# Substitutions in a minibinder against D-aminoacyl-tRNA deacylase

Target, D-aminoacyl-tRNA deacylase from Agaricomycetes incertae sedis: MRAIIQRVSSASVTVNSEVISSIGEGLMVLVGLGTDDTQDDIETIANKILNLKAFPDPKSGGAWKASVKDRGGEILSVSQFTLFAKIVKNKPDFHKAMAAESSKSMYATFLERMGALYDPSKIKDGQFGAMMSVGIVNEGPVTFTLDSRETVSTPGTSTPTASATSSGSQGKTLAQRNAEKALRRSAWEAGKKSGEPSLPGAQDEIQRGSPEDKE

Starting minibinder, 92 residues: GVMIITMPLDAAIDAVKDLMEDEAEKGEIFSKEEIEELQKDFEKQMRKLENEPLTEEEWKEIEDVLAVFGVERIYVDENGQVVIIFPMNASQ

Co-folded model of the target and the binder:
């Protein structure tokens, strides 16, 4: 299951020159259903959309502190099967997209689940299968792309294991975090000692500020 | 699963600094002073993008630091947007 999420100050759907749905501050979401998608994929994507810290804290104004739920924001969702386009010789192939009959039912289940996890009055819909004009006032712009089934592949190096170890667990244990910290510190220290600082122009308050760290 | 975030340079710097700040609030892996240094170093390195592309070695250094904060990849796309990739768990 795939989603494109855009942070908006407003969004709307127009069909036949009439605005059929609109939101203020919140998220505009394009949702694509794949052939093998299940209720588990719905649950994953719905929870991620609702809990994503995409907004400033309403009190402090600190960036990236609040979810759409925390802000009482609205969600405009539109079904978009073209999110499963595979481009072959500049032509789209939709072989991985769910068939329209199954997709309509499963999309309705997704919207119901979003409403149940948050507030049904905050979940706005387009018109499934209609030609829609979607108006977006993006705030940023900021775009999130979600894929419930894809794993991060390492493109030609190096980071050996992070996606595999994190994909099957609820989160890291204290022991795992401490091991990662120790590994991170050792790699960072090794980079400094080799005369290649991890990040050039470090402040003096860290070990980089010592005479041996100045290069 | 995977989550991909695409945003302008200024927004990406703020997002990563906030990710680092959340770690400082925990106080378990890095001290507050260490996080402030990492934030300053990261911003300084990323600001180079305003003038010139980063080298592959510079990107690797940035990715090695950000891996501790759960970032799998970071790069700039052909539109000049910063792209950040996270692994995504079913339950978050």
């Amino acid at each position: 299951m795939r989603a494109i999420i855009q942070r908006v100050s407003s969004a709307s759907v127009t069909v036949n020159s009439e605005v059929i749905s609109s939101i203020g501050e919140g998220l505009m979401v394009l949702v694509g259903l794949g052939t093998d998608d299940t209720q588990d994929d719905i649950e994953t994507i719905a929870n991620k959309i609702l809990n994503l810290k995409a907004f400033p804290d309403p009190k402090s104004g600190g960036a990236w502190k609040a979810s759409v739920k925390d802000r009482g924001g609205e969600i405009l969702s539109v079904s978009q099967f073209t999110l499963f386009a595979k481009i072959v010789k500049n032509k789209p192939d939709f072989h991985k997209a769910m068939a329209a009959e199954s997709s309509k039912s499963m999309y309705a289940t997704f919207l119901e689940r979003m409403g149940a996890l948050y507030d049904p009055s905050k979940i706005k819909d387009g018109q499934f299968g209609a030609m829609m004009s979607v108006g977006i006032v993006n705030e940023g712009p900021v775009t999130f792309t979600l894929d419930s089934r894809e794993t991060v592949s390492t493109p030609g190096t190096s980071t050996p294991t992070a996606s595999a170890t994190s994909s099957g667990s609820q989160g890291k244990t204290l022991a795992q975090r401490n091991a990662e910290k120790a590994l991170r510190r050792s790699a960072w220290e090794a980079g400094k000692k080799s005369g290649e600082p991890s990040l050039p122009g470090a402040q003096d308050e860290i070990q980089r500020g010592s005479p041996e760290d100045k290069e | 699963g995977v989550m991909i975030i695409t945003m302008p340079l200024d927004a990406a710097i703020d997002a990563v600094k906030d990710l680092m700040e959340d770690e400082a609030e925990k106080g378990e892996i890095f001290s507050k002073e260490e996080i402030e240094e990492l934030q300053k170093d990261f911003e300084k390195q990323m600001r180079k993008l305003e003038n010139e592309p980063l080298t592959e070695e510079e990107w690797k250094e940035i990715e090695d630091v950000l891996a501790v904060f759960g970032v799998e990849r970071i790069y700039v796309d052909e539109n000049g947007q910063v792209v950040i990739i996270f692994p995504m768990n079913a339950s978050q």

The site centres on the target strand from Val142 to Asp147, which pairs with the binder's first strand through backbone hydrogen bonds. The binder's first helix lies against target Trp64 and Lys65, while its second and third helices meet the target region from Lys181 to Ala202. All structures and binding outcomes here are computed, and none is measured. Each variant is built on the current lead, initially the starting design, and compared with it. Residues belong to the binder unless labelled as the target's.

1. Threonine in place of Ser31, with asparagine in place of Ser91, is predicted to be neutral. Both sit in loops. Position 31 makes no lasting contact in either form, and position 91 gives up only a glancing touch on target Gln170. The starting design remains the lead.

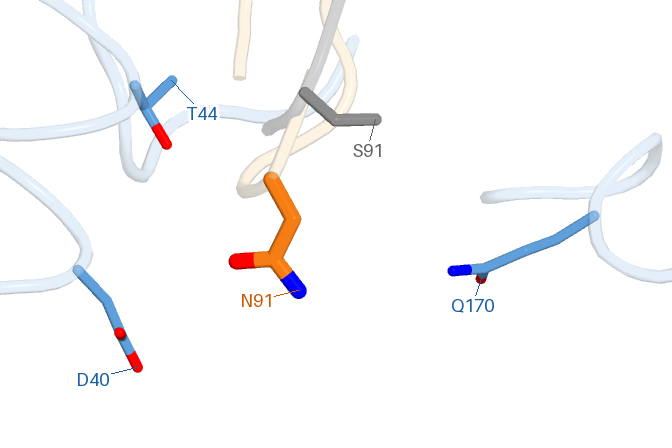
Asparagine (orange) in place of Ser91 (gray), with target Asp40, Thr44 and Gln170 (blue). Each close-up shows one of several predicted models, with close polar atoms joined by dashes; the description keeps to bonds found in a majority of the models.

2. Serine in place of Pro8 and leucine in place of Glu61 give a poorer predicted binder, which is set aside. Pro8, just past the first strand, rests against target Gly140 and Pro141, whereas Glu61 in the third helix only grazes target Ser198 to Pro200. The variant cannot be placed reliably, so lost proline packing is a plausible but unconfirmed cause.

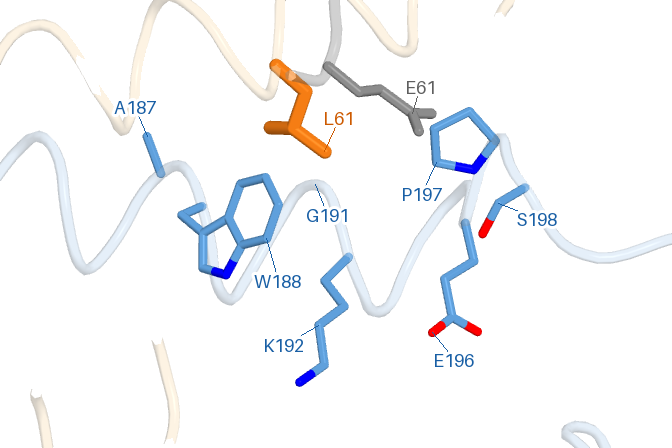
Leucine in place of Glu61, with target Trp188, Lys192 and Ser198.

3. Arginine in place of Val65, with methionine in place of Ile85, leaves the modelled interaction about as strong. In the third helix, position 65 trades packing against target Leu199 for contact with target Gly191 and a hydrogen bond to the backbone of target Lys192. Met85 in the third strand sits more fully against target Val152, and the shifted binder gains a salt bridge from Glu23 to target Arg184. These contacts bring no net gain, and the lead stands.

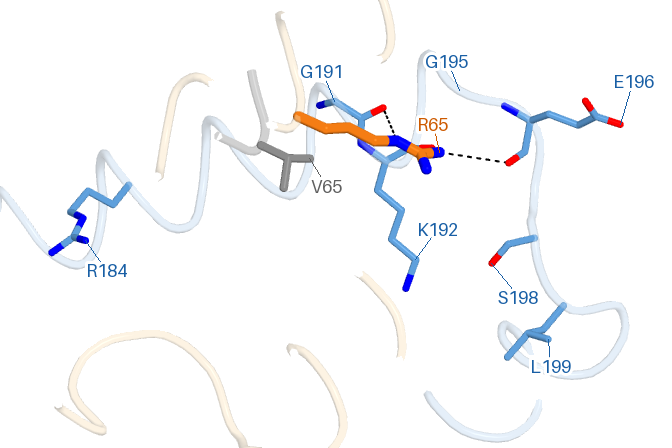
Arginine in place of Val65, with target Gly191, Lys192 and Leu199.

4. Threonine in place of Lys40 and arginine in place of Met88 are predicted to be strongly deleterious and are dropped. Lys40 in the second helix has no stable partner, but Met88 in the terminal loop lies against target Lys48 and Leu146. No reliable complex emerges. A positive charge may be ill suited to a spot between a lysine and a leucine, although the two substitutions are not separated.

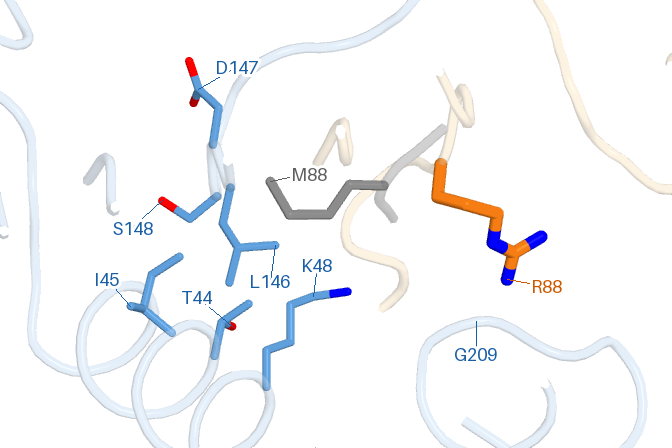
Arginine in place of Met88, with target Ile45, Lys48 and Leu146.

5. With glutamate in place of Asp64 and threonine in place of Gln92, predicted binding hardly changes. The third helix loses a faint contact with target Arg184, and the last residue leaves target Asn47. Elsewhere, Glu21 gains a salt bridge to target Lys65, perhaps compensating. Neither substitution is kept.

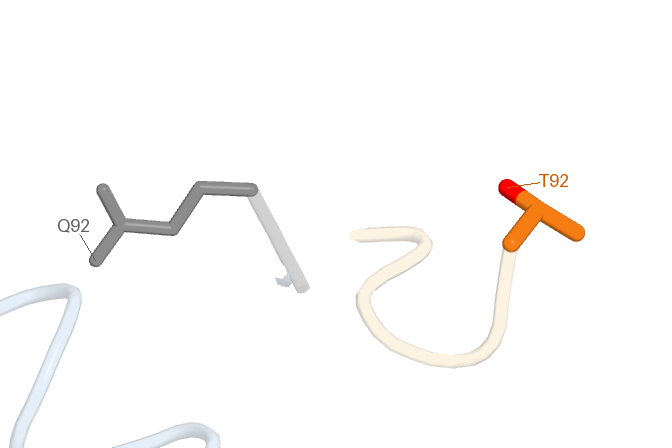
Threonine in place of Gln92, with the earlier binder overlaid on the new pose.

6. Phenylalanine in place of Gln81 is predicted to be harmless but is not adopted. The ring, on the third strand, packs against target Pro141, which glutamine only brushes. Extra nonpolar contact here appears to add little.

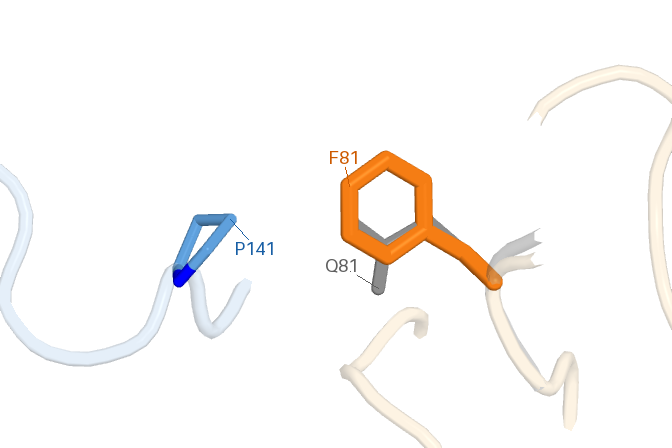
Phenylalanine in place of Gln81 beside target Pro141, with the earlier binder overlaid on the new pose.

7. Serine in place of Thr6 is neutral in the prediction, leaving the lead unchanged. Either residue pairs with target Thr143 through the backbone, which probably explains why threonine's methyl group is dispensable in this part of the first strand.

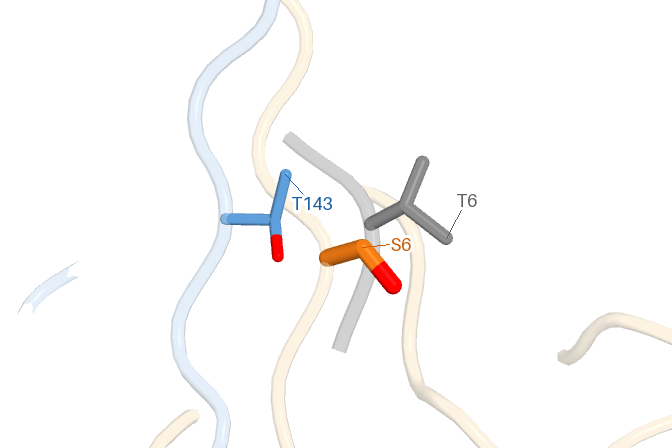
Serine in place of Thr6, with target Thr143.

8. Leucine in place of both Lys44 and Glu61 gives a comparable predicted binder, which is not carried forward. These helical positions, formerly marginal, now pack against target Ala187 and Ala182, respectively. The binder shifts, however, losing the Glu34 salt bridge to target Arg185 and the packing of Ile29 and Val68, so gains and losses may cancel. Tolerance of Leu61 here points toward Ser8 as the liability in variant 2.

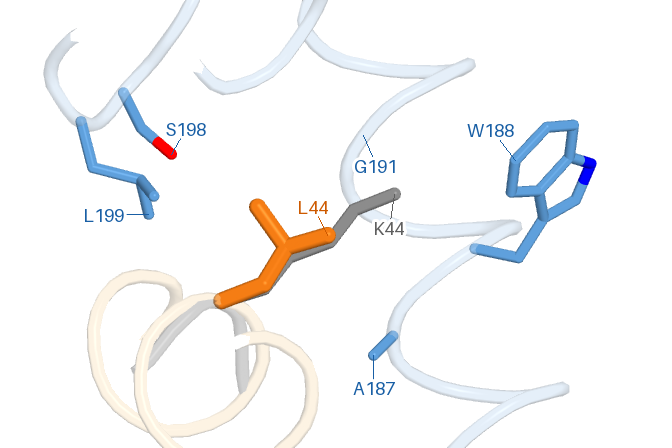
Leucine in place of Lys44 near target Ala187 and Trp188, with the earlier binder overlaid on the new pose.

9. Histidine in place of Lys26, with tyrosine in place of Lys44, makes little predicted difference. Position 26 in the first helix finds no consistent partner, and position 44 merely moves its light touch from target Gly201 to target Pro200. The current lead is retained.

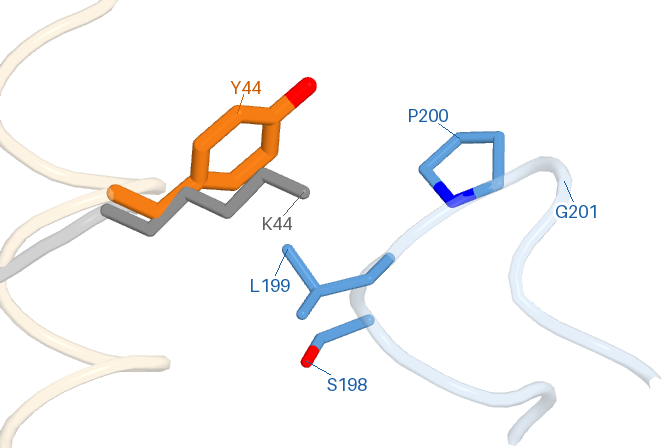
Tyrosine in place of Lys44, with target Ser198 to Gly201.

10. With isoleucine in place of Met3 and aspartate in place of Asn89, the modelled interaction gets weaker, and the pair is discarded. Met3 reaches from the first strand to target Leu52 and Leu146, while loop residue Asn89 only skims target Thr44 and Ser169. The variant's placement is uncertain. A shorter, branched side chain may fit this nonpolar patch less well, but the new charge could also contribute.

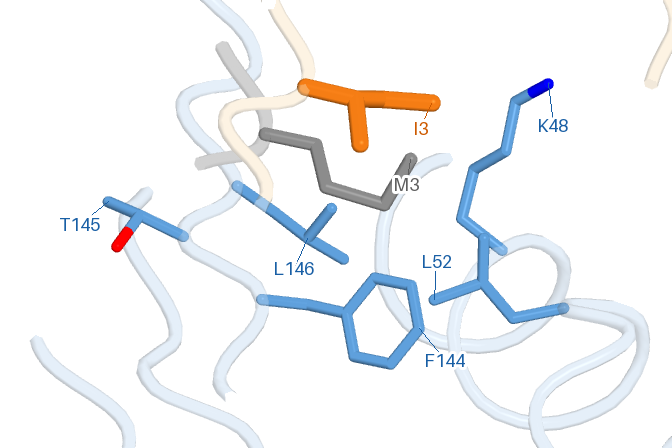
Isoleucine in place of Met3, with target Leu52, Phe144 and Leu146.

11. Glutamate in place of Lys44 and leucine in place of Met88 are predicted to be harmful and are not kept. No dependable pose results. Since position 44 is peripheral and accepts other residues, suspicion falls on leucine, which may not reproduce methionine's fit against target Lys48 and Leu146.

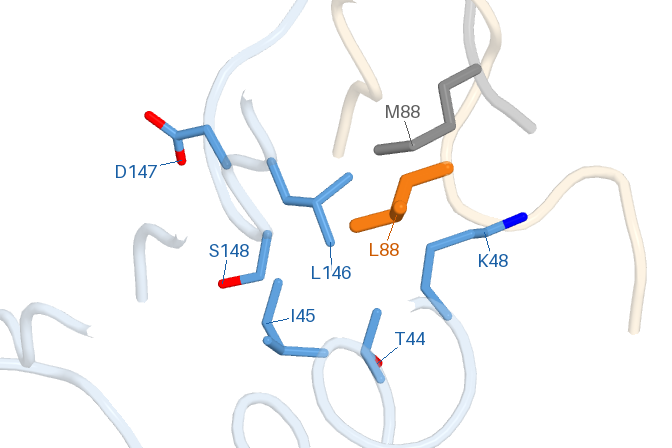
Leucine in place of Met88, with target Ile45, Lys48 and Leu146.

12. Tyrosine in place of Met88, alone, yields a poorer predicted binder, so methionine stays. The complex is again poorly defined, but this time position 88 is isolated. Taken with the arginine and leucine variants, the result suggests that the surface at target Lys48 and Leu146 prefers a slender, flexible, uncharged side chain.

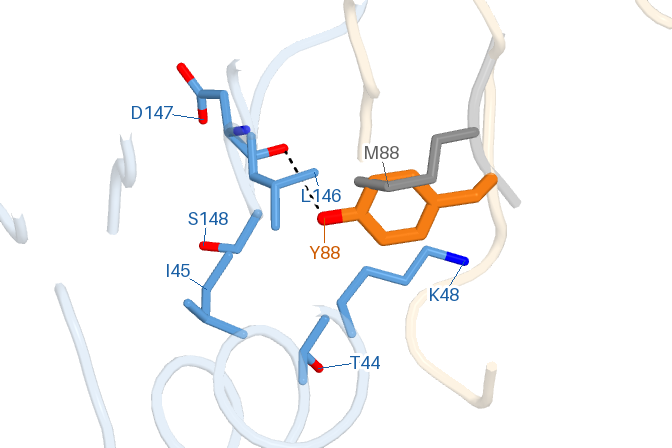
Tyrosine in place of Met88, with target Ile45, Lys48 and Leu146.

13. Glutamate in place of Ala11 and phenylalanine in place of Ala15 are predicted to be beneficial, and this variant becomes the current lead. Both lie in the first helix facing target Trp64, which Ala15 already contacts and Ala11 scarcely reaches. Glu11 now packs against that tryptophan and forms a salt bridge with target Arg7, while Phe15 offers it an aromatic ring. Charge pairing and fuller coverage of the indole may both help, but their shares are unresolved.

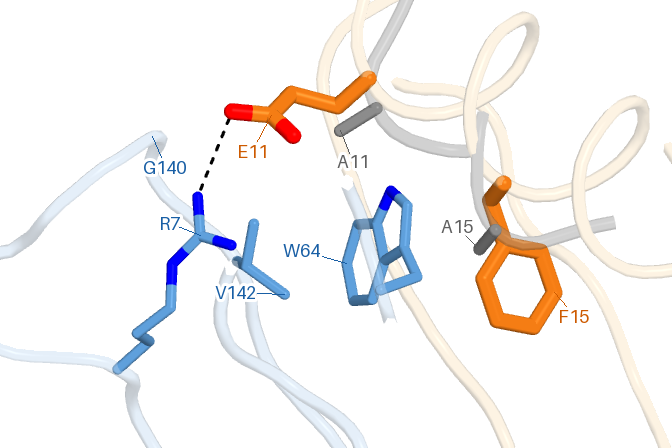
Glutamate in place of Ala11 and phenylalanine in place of Ala15, with target Arg7, Trp64 and Val142.

14. With methionine in place of Phe86, the modelled interaction gets stronger, and the substitution joins the lead. This third-strand position only grazes target Val152 before and after, so its own contacts do not explain the gain. The effect may be indirect: as the binder shifts, Met3 gains contact with target Phe144, Glu11 with target Val142, and Asp14 with target Ala63.

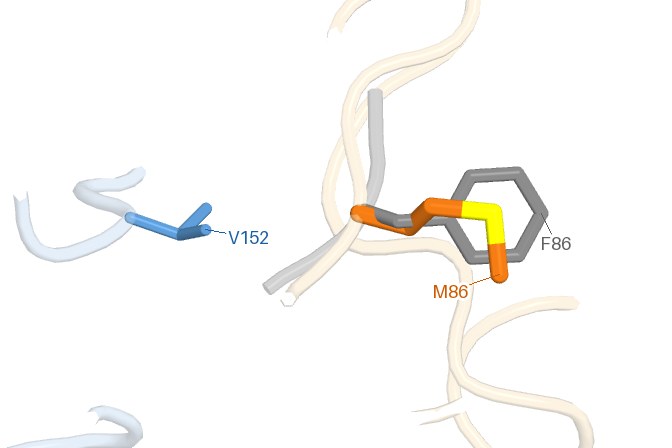
Methionine in place of Phe86, with target Val152.

15. Alanine in place of Asp18, with serine in place of Glu72, is predicted to be helpful, and both are carried forward. Ser72 in the second strand stays against target Val152 and adds a hydrogen bond to the backbone of target Ser153, a role suited to a small hydroxyl side chain. In the first helix, position 18 gives up its salt bridge to target Lys65 and most of its packing, but Asp22 now pairs with that lysine. Met3 gains contact with target Leu52 and Glu11 a hydrogen bond to target Trp64, while Glu23 parts from target Lys181 and Glu28 from target Asn178. Neither substitution can be credited alone.

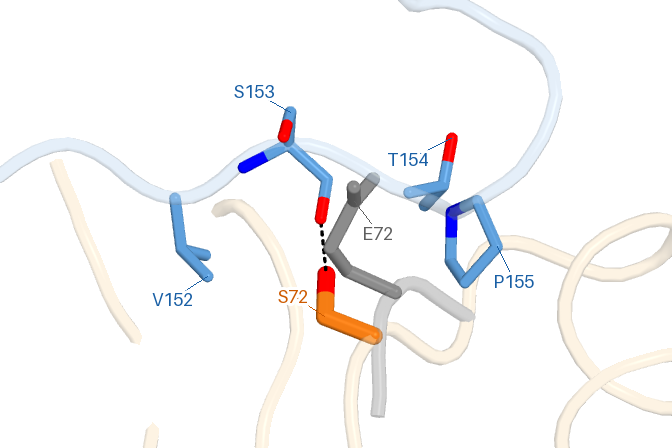
Serine in place of Glu72, with target Val152 to Pro155.

16. Asparagine in place of Gln81 is predicted to be neutral, and the lead keeps glutamine. The shorter amide loses a slight contact with target Pro141. As with phenylalanine, this position seems to matter little.

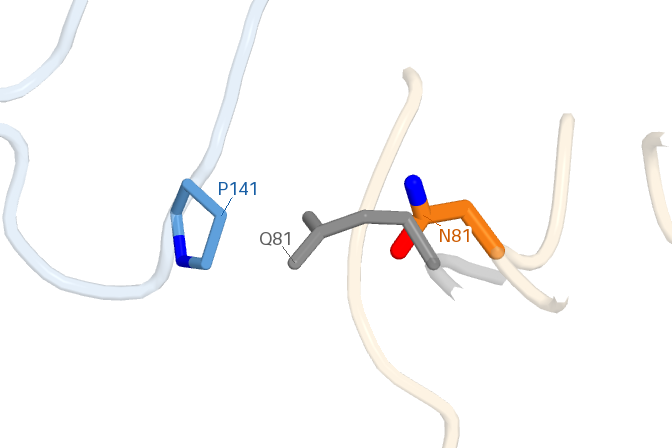
Asparagine in place of Gln81, with target Pro141.

The best design overall is variant 15, carrying Glu11, Phe15, Ala18, Ser72 and Met86. It is a far better predicted binder than the starting design, and its interface is modelled with confidence.

Final sequence: GVMIITMPLDEAIDFVKALMEDEAEKGEIFSKEEIEELQKDFEKQMRKLENEPLTEEEWKEIEDVLAVFGVSRIYVDENGQVVIIMPMNASQ

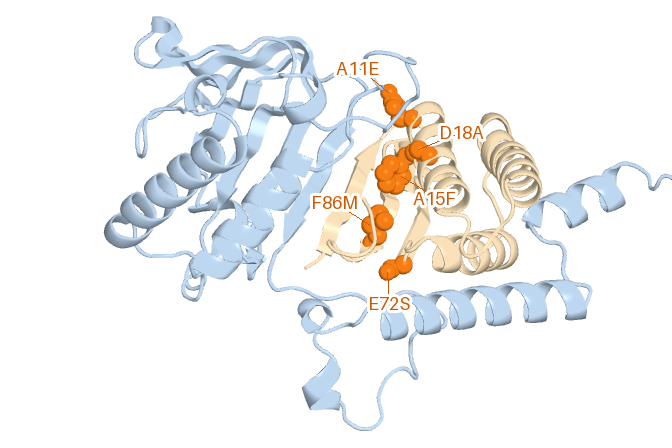
The final complex, with the target pale blue, the binder pale orange and side chains that differ from the start as orange spheres.

The predictions favor a binder whose first strand pairs with the target backbone at Thr143, Thr145 and Asp147, with flexible methionines at positions 3 and 88 covering the patch around target Leu146. On the first helix, they favor glutamate at 11 together with an aromatic ring at 15, engaging target Arg7 and Trp64, and the best design keeps acidic residues opposite target Lys65, Lys181, Arg184 and Arg185. Methionine at 86 is also preferred, as is serine at 72 combined with alanine at 18. Added packing at positions 44, 61, 81 and 85 brings no predicted advantage in the combinations tried. The predictions argue most clearly against replacing Met88 and, more tentatively, against replacing Met3 or Pro8.